# Tuning a nanobody against a Mobiluncus mulieris protein

The target is a dinitrogenase iron-molybdenum cofactor biosynthesis domain-containing protein from Mobiluncus mulieris.

Target sequence: MIIQVFAVPAVASWFDGFMRGWLKSAPHDILTMQTIAVPGSVAVPGVPVLPPRHLKLDSGAEQVVVFTPEITGEPGVGDLTSLVVSKVWRHGIQPVVALAMDTPLSRRQLAESGLSGVYLLAEQPNRSLEDWGKILGQTWHHD

Starting nanobody: QVQLQESGGGLVQPGGSLRLSCAASGTAFIYTTRGWYRQAPGKERELVASIFSVEITNYAESVEGRFTISRDNVKNTLYLQMNSLKPEDTAMYYCRDFLYQSWGQGTQVTVSS

Structure prediction before any mutation:
Amino acid sequence: MIIQVFAVPAVASWFDGFMRGWLKSAPHDILTMQTIAVPGSVAVPGVPVLPPRHLKLDSGAEQVVVFTPEITGEPGVGDLTSLVVSKVWRHGIQPVVALAMDTPLSRRQLAESGLSGVYLLAEQPNRSLEDWGKILGQTWHHD
Amino acid sequence: QVQLQESGGGLVQPGGSLRLSCAASGTAFIYTTRGWYRQAPGKERELVASIFSVEITNYAESVEGRFTISRDNVKNTLYLQMNSLKPEDTAMYYCRDFLYQSWGQGTQVTVSS
């Protein structure tokens, strides 16, 4: 499987640990990342950043993951999860899961967001990014 | 945008080795994924190997243990070391940048006695 990650620049560093964990559960999967400059983003040295208009679904990807500090529910470019879900609806069928620190959204709002799964780091403060990658790789990988 | 140029393909006997190179123009980013794809006649283009940064690698099952992907971020160049080549490895090999989703023109690898 190809897994396409879209990340806010501030949390692009989650990818190394997450990828290592995912590959423990699904050793032949391929993970790739685009980092997207949503409003309020700060440049991080060595991390490439694309403007929101350049966000592009990989035609070979079967799973989409979003890394964001917060799921706010703001439409369009205001929330990377909203932007990614909108792109998948228009151009794909891939399930979209979010890995975030937290969210002010209710369970009902999350259920209506178009996300197939929501994983909040703040609910499991002792869980490493590698453990998150392992769990999600076990849950979302399919042959 | 990034421009990619492959080299190092050719004709080789079964059991032989080749090293492919992919030079990239533009800014060298360390926290990106690049990979090698291949396309045999009448088949879809398939991912062979990928590398994130300089250390996190993945391989297709058919090439694991025989092929090694690496990159030199100073030279902005991606490599594929191909050992123990088999006739089924015969294909056009493409370099890909996953950030811009750009492709090289390809380099032909032919494994034949």
């Amino acid at each position: 499987m190809i897994i396409q990650v879209f990340a806010v620049p501030a949390v692009a560093s989650w990818f190394d640990g997450f990828m290592r964990g995912w590959l423990k559960s699904a050793p032949h999967d391929i993970l790739t990342m685009q980092t997207i400059a949503v409003p309020g983003s700060v440049a991080v040295p060595g991390v490439p950043v694309l403007p929101p208009r350049h966000l592009k679904l990989d035609s070979g990807a079967e799973q989409v993951v979003v890394f964001t500090p917060e799921i706010t529910g703001e439409p369009g470019v205001g929330d990377l999860t909203s932007l990614v879900v909108s792109k998948v609806w228009r151009h794909g069928i891939q399930p979209v899961v979010a890995l975030a620190m937290d969210t002010p959204l209710s369970r009902r709002q999350l259920a209506e967001s178009g996300l197939s799964g929501v994983y909040l780091l703040a609910e499991q403060p002792n869980r490493s990014l590698e453990d998150w990658g392992k769990i999600l790789g076990q849950t979302w990988h399919h042959d | 945008q990034v421009q990619l140029q492959e080299s190092g393909g050719g004709l080789v006997q079964p059991g032989g080795s080749l090293r492919l190179s992919c030079a990239a123009s533009g800014t060298a980013f360390i926290y990106t994924t690049r990979g090698w794809y291949r396309q045999a006649p009448g088949k879809e283009r398939e991912l062979v190997a990928s590398i994130f940064s300089v250390e996190i690698t993945n391989y297709a099952e058919s090439v694991e243990g025989r092929f090694t992907i690496s990159r030199d971020n100073v030279k902005n160049t991606l490599y594929l070391q191909m050992n123990s080549l088999k006739p089924e490895d015969t294909a056009m090999y493409y370099c890909r940048d996953f950030l811009y989703q750009s492709w090289g023109q390809g380099t032909q690898v032919t494994v034949s006695s």

The target site spans a helix bearing F15, D16 and M19, a strand from I30 to T35, and loops around P27, P48 and D58. Numbering is sequential along each chain, without an antibody scheme.

All structures and outcomes here are computed, and none comes from an assay. Each variant is compared with its parent, the best design so far.

## 1. I30G+L99R

Binder I30 grazes target G46, while binder L99 rests on target P48 and L50 and hydrogen-bonds through its backbone to Q34. Does I30G+L99R strengthen, weaken or preserve binding?

Prediction: Weakens it, by this estimate.

No reliable pose emerges. A charge may suit that nonpolar patch poorly, or glycine may loosen CDR1.

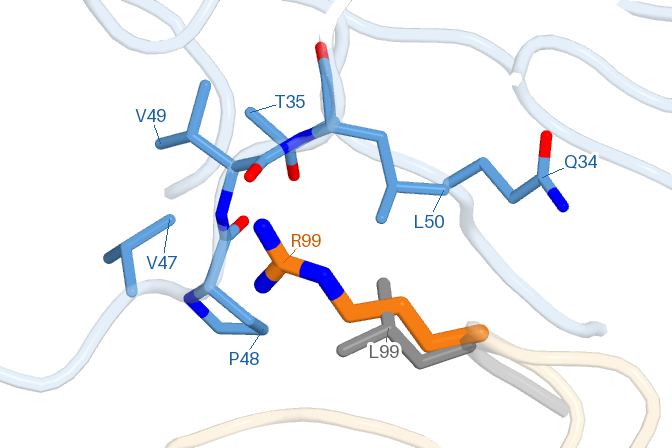
L99R overlaid on the parent's pose near target Q34, P48 and L50, with the old side chain gray, the new orange and the target blue. The close-ups each come from a single predicted structure, whose polar contacts are dashed; some don't hold up in repeat predictions, and the text doesn't count them.

## 2. N58K+L99F

Binder N58 hydrogen-bonds to the target backbone at P27 and D29 and touches H28 and I30; L99 lies against target P48 and L50. What does N58K+L99F mean for engagement?

Prediction: Probably little change, so the parent stays.

F99 adds target T35 and V49, but K58 keeps only the P27 bond, and binder E61 leaves target H28. Gains and losses may cancel.

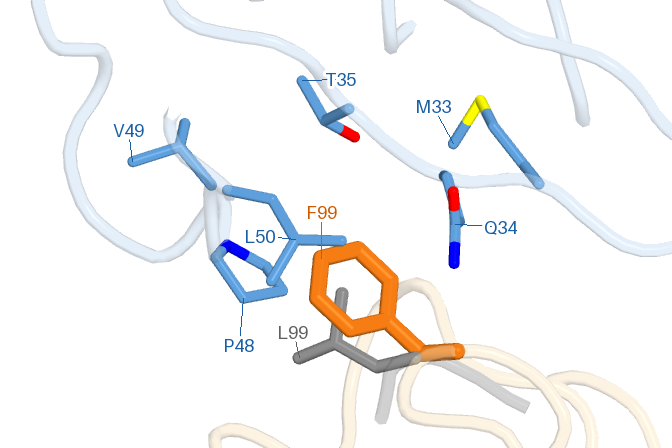
L99F beside target Q34, T35, P48, V49 and L50.

## 3. Y31W+T33H

In CDR1, Y31 touches target G46 and V47, and T33 touches target T32. Is Y31W+T33H positive, negative or null for affinity?

Prediction: Negative, most likely.

The binder cannot be placed with confidence. Both side chains grow, so crowding is a possible cause.

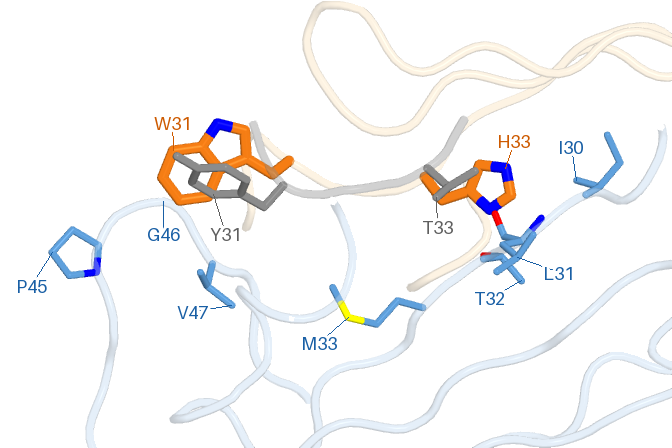
Y31W+T33H overlaid on the parent's pose near target T32, G46 and V47.

## 4. F29Y+L99F

Binder F29 and L99 both lean on target P48, with L99 also reaching L50. Would F29Y+L99F strengthen, weaken or preserve binding?

Prediction: Strengthens it greatly, by this estimate. This becomes the parent.

Y29 stays on P48. F99 keeps the backbone bond to target Q34 and spreads across Q34, P48, V49 and L50. The ring plausibly covers this patch better, but L99F brought no net gain alongside N58K, so it cannot take sole credit.

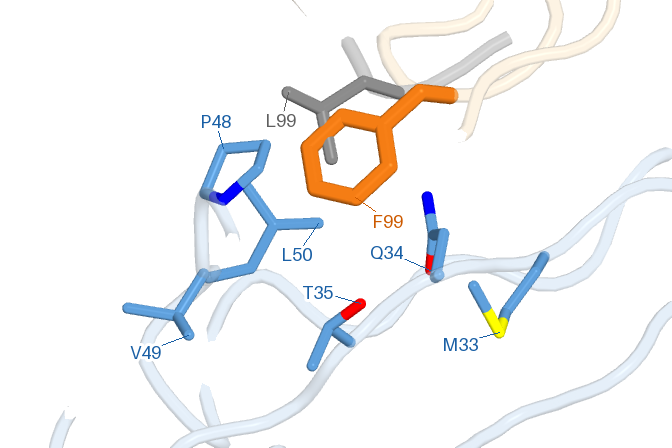
L99F against target Q34, P48, V49 and L50.

## 5. Q101I

Q101 in CDR3 touches target K56 and D58 and hydrogen-bonds to the K56 backbone. How does Q101I affect engagement?

Prediction: Probably stronger engagement. The mutation is kept.

I101 retains both neighbors and bonds to K56 through its own backbone, though binder N58 loses its bond to target P27. Isoleucine may suit the lysine's hydrocarbon stem while costing less to remove from water.

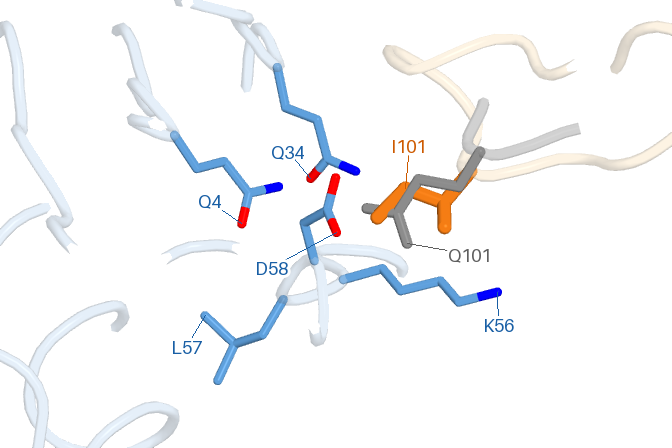
Q101I beside target K56, L57 and D58.

## 6. Y29F+N58R

Binder Y29 sits on target P48; N58 touches target H28 and I30 and bonds to the H28 backbone. How does Y29F+N58R rate for affinity?

Prediction: Negative, most likely.

F29 still meets P48, but R58 only rests against H28, and binder I101 loses its bond to target K56. Arginine may fit poorly, though the missing tyrosine hydroxyl could also matter.

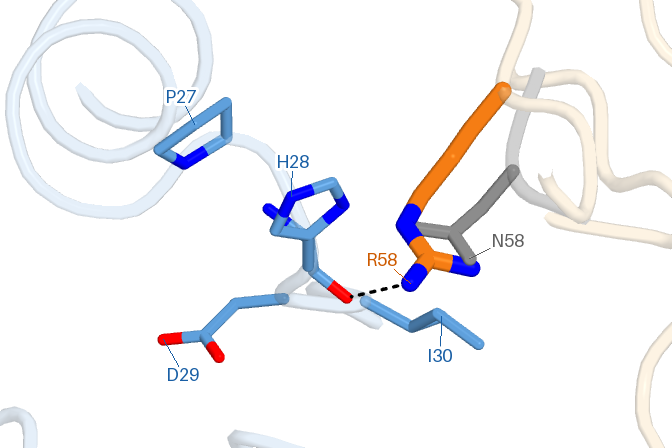
N58R near target P27, H28, D29 and I30.

## 7. S50I

The small S50 of CDR2 lies against target I30. Does S50I strengthen, weaken or preserve binding?

Prediction: Weakens it sharply, by this estimate.

No dependable pose is found. Pairing two isoleucines sounds attractive, but there is probably too little room for a branched side chain.

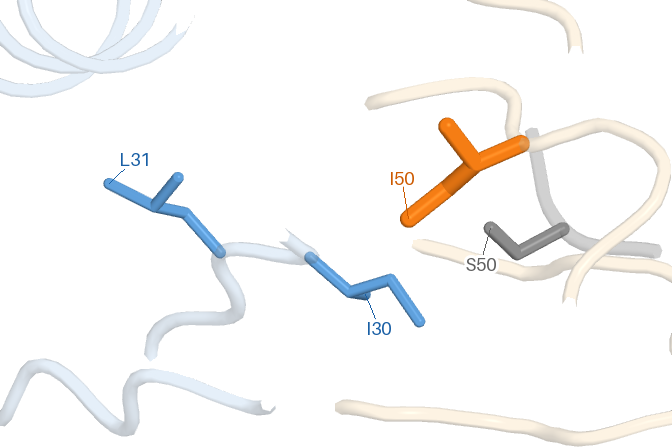
S50I next to target I30 and L31.

## 8. F52L+I101F

Binder F52 meets target F15 and M19, and I101 meets target K56 and D58. What follows for engagement from F52L+I101F?

Prediction: Probably much weaker engagement.

The pose becomes uncertain, leaving no contacts to interpret. Removing a ring from the helix face or adding one beside the loop could be responsible.

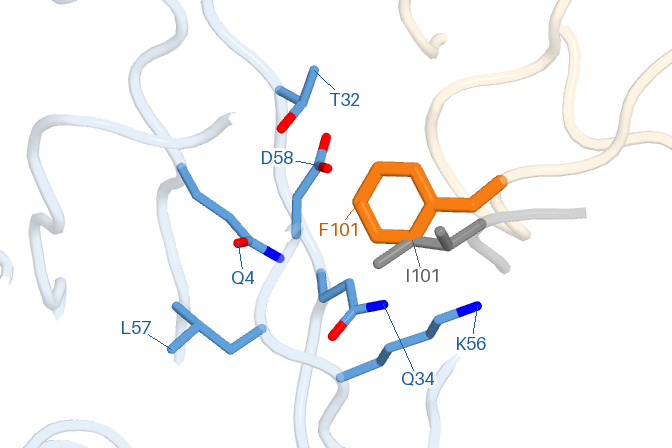
I101F near target Q34, K56 and D58.

## 9. A28P+F52Y

Binder A28 has no consistent target contact, while F52 sits against target F15 and M19. Is A28P+F52Y positive, negative or null for affinity?

Prediction: Positive, most likely. Both mutations carry forward.

Y52 keeps the same partners and P28 gains none, so contacts do not explain the improvement. Proline might stiffen CDR1, or the hydroxyl might suit nearby target D16.

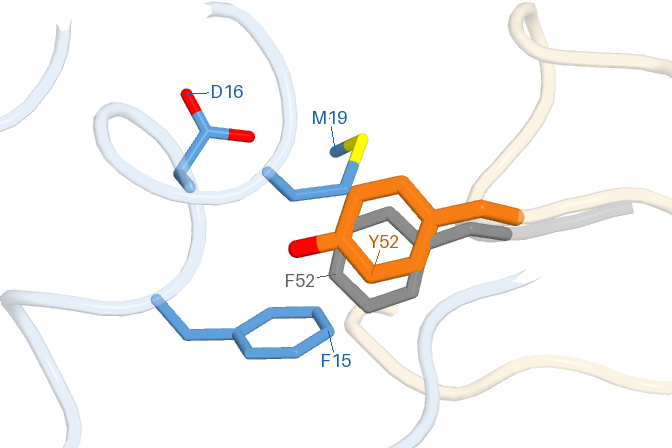
F52Y beside target F15, D16 and M19.

## 10. F99Q+I101W

Binder F99 covers target Q34 and P48 through L50, and I101 touches target K56 and D58. Would F99Q+I101W strengthen, weaken or preserve binding?

Prediction: Weakens it greatly, by this estimate.

Q99 gains a bond to the target T35 backbone but gives up V49 and L50. W101 adds target L57, while binder Y52 leaves target M19. Lost nonpolar coverage may outweigh the new bond, or tryptophan may shift the binder.

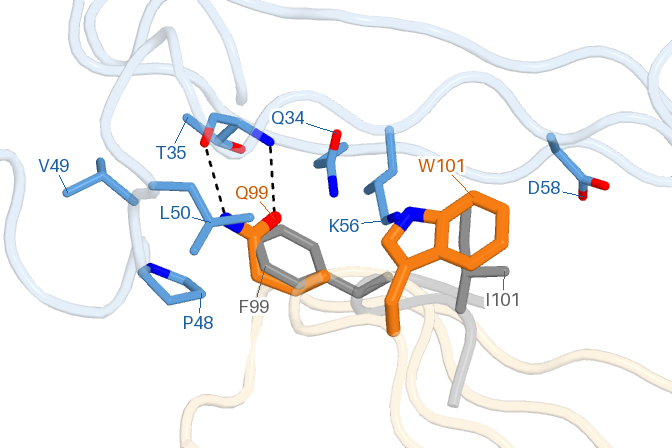
F99Q+I101W among target Q34, T35, P48, K56 and D58.

## 11. Y52F+F99N

Binder Y52 contacts target F15 and M19, and F99 covers the target's P48 loop. What does Y52F+F99N do to engagement?

Prediction: Probably much weaker engagement.

F52 holds the same helix contacts. N99 hydrogen-bonds to target M33 and Q34 but abandons the loop, again suggesting that polar bonds cannot replace the ring's packing.

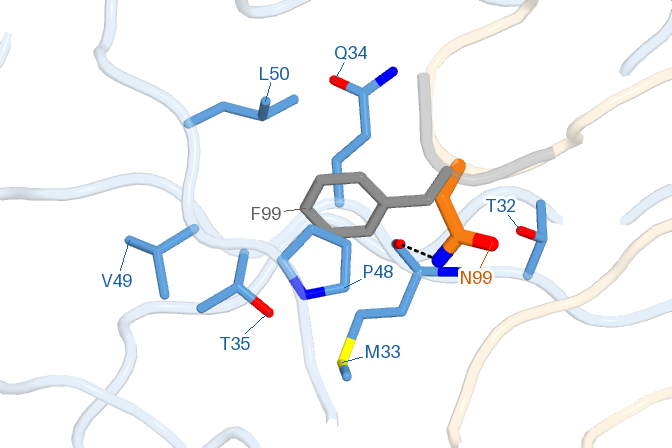
F99N near target M33, Q34, P48 and L50.

## 12. I56Y+F99L

Binder I56 touches target M19, R20 and L23, while F99 spans target Q34, P48, V49 and L50. How does I56Y+F99L rate for affinity?

Prediction: Negative, most likely.

Y56 loses L23 and L99 loses V49. Binder Y52 gains a bond to target D16, but binder E55 loses its salt bridge to R20. Thinner packing at either position could explain the decline.

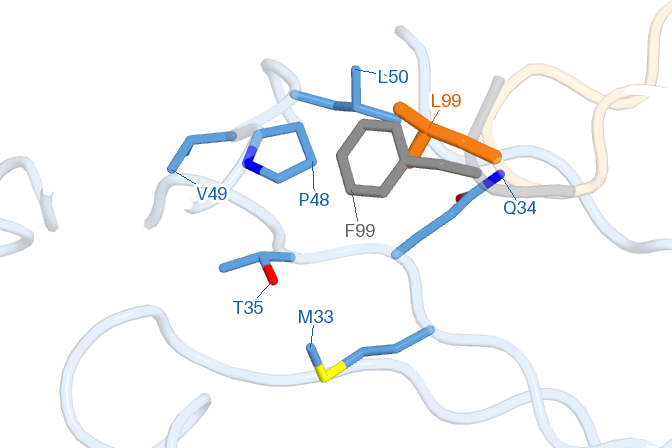
F99L beside target Q34, P48, V49 and L50.

## 13. T33S+I101L

Binder T33 hydrogen-bonds to the target L31 backbone, and I101 rests on target K56 and D58. Does T33S+I101L strengthen, weaken or preserve binding?

Prediction: Weakens it markedly, by this estimate.

S33 only brushes L31, while L101 keeps its neighbors. Binder E55 and N58 lose their polar links to target R20 and H28. Both mutations remove branching next to the backbone, which may have steadied the binder.

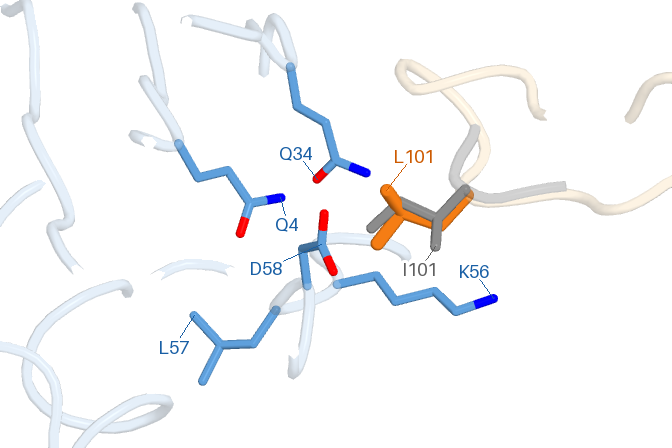
I101L near target K56, L57 and D58.

## 14. I30L+N58K

Binder I30 makes no lasting contact, and N58 engages target H28 and I30. What is the consequence of I30L+N58K for engagement?

Prediction: Probably stronger engagement. This is the new parent.

L30 meets target G46 with a backbone-to-backbone hydrogen bond. K58 lies along target L23 and I30 and bonds to the P27 backbone. Binder Y31 gains target A12, F15 and M33, although binder T33 loses its bond to target L31. A resettled CDR1 and lysine's long reach may both contribute.

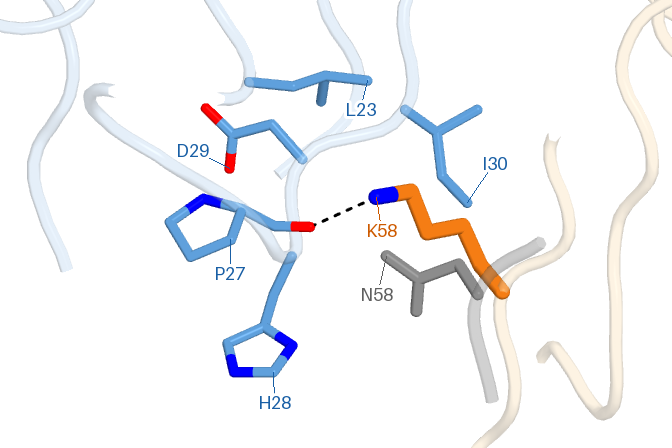
N58K among target L23, P27, H28 and I30.

## 15. F99Y+I101G

Binder F99 covers target Q34, T35 and the P48 loop; I101 contacts target K56 and D58. Is F99Y+I101G positive, negative or null for affinity?

Prediction: Strongly negative, most likely.

No trustworthy pose results. The hydroxyl may be awkward to bury, or glycine may sacrifice packing and loosen CDR3.

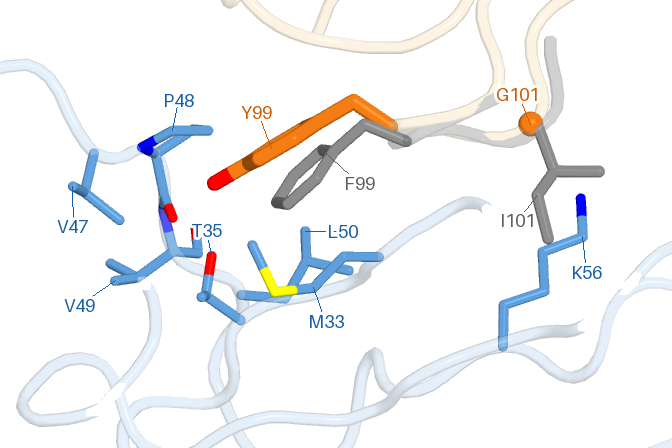
F99Y+I101G overlaid on the parent's pose near target T35, P48, L50 and K56.

## 16. Y52V+R96Y

Binder Y52 lies on target F15, D16 and M19 and hydrogen-bonds to D16. Binder R96 forms a salt bridge with target D58. Would Y52V+R96Y strengthen, weaken or preserve binding?

Prediction: Weakens it greatly, by this estimate.

V52 reaches only M19, Y96 replaces the salt bridge with a hydrogen bond, and binder L30 leaves target G46. Reduced helix coverage and lost charge pairing are both plausible causes.

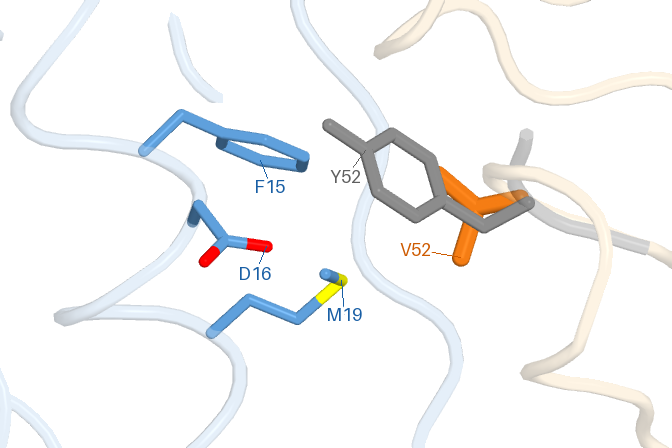
Y52V beside target F15, D16 and M19.

## What this target wants from a binder

The best design is variant 14, which carries A28P+F29Y+I30L+F52Y+N58K+L99F+Q101I. Its interface is confidently modelled, and it is predicted to bind far better than the starting nanobody.

Final sequence: QVQLQESGGGLVQPGGSLRLSCAASGTPYLYTTRGWYRQAPGKERELVASIYSVEITKYAESVEGRFTISRDNVKNTLYLQMNSLKPEDTAMYYCRDFFYISWGQGTQVTVSS

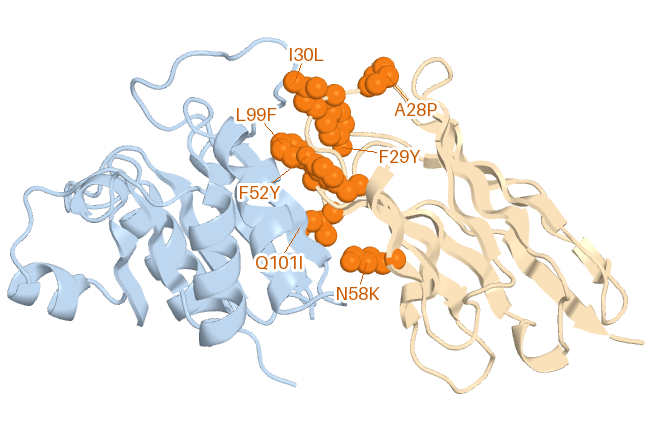
The final complex, with the target pale blue, the binder pale orange and the changed side chains as orange spheres.

In CDR3, the predictions favor phenylalanine at 99 over the target's P48 loop, with its backbone bonded to target Q34. They also favor isoleucine at 101 against target K56, and retaining R96 opposite target D58.

In CDR2, they favor an aromatic residue at 52 and isoleucine at 56 on the target helix, a small residue at 50, and lysine at 58 when paired with binder L30. In CDR1, the preferred design places Y29 on target P48, L30 on target G46 and Y31 against the helix, and keeps T33.

The predictions argue against polar replacements at binder position 99, added bulk at 50, and losing the ring at 52. Only Q101I and S50I were tried alone, so the other preferences are inferred from paired mutations.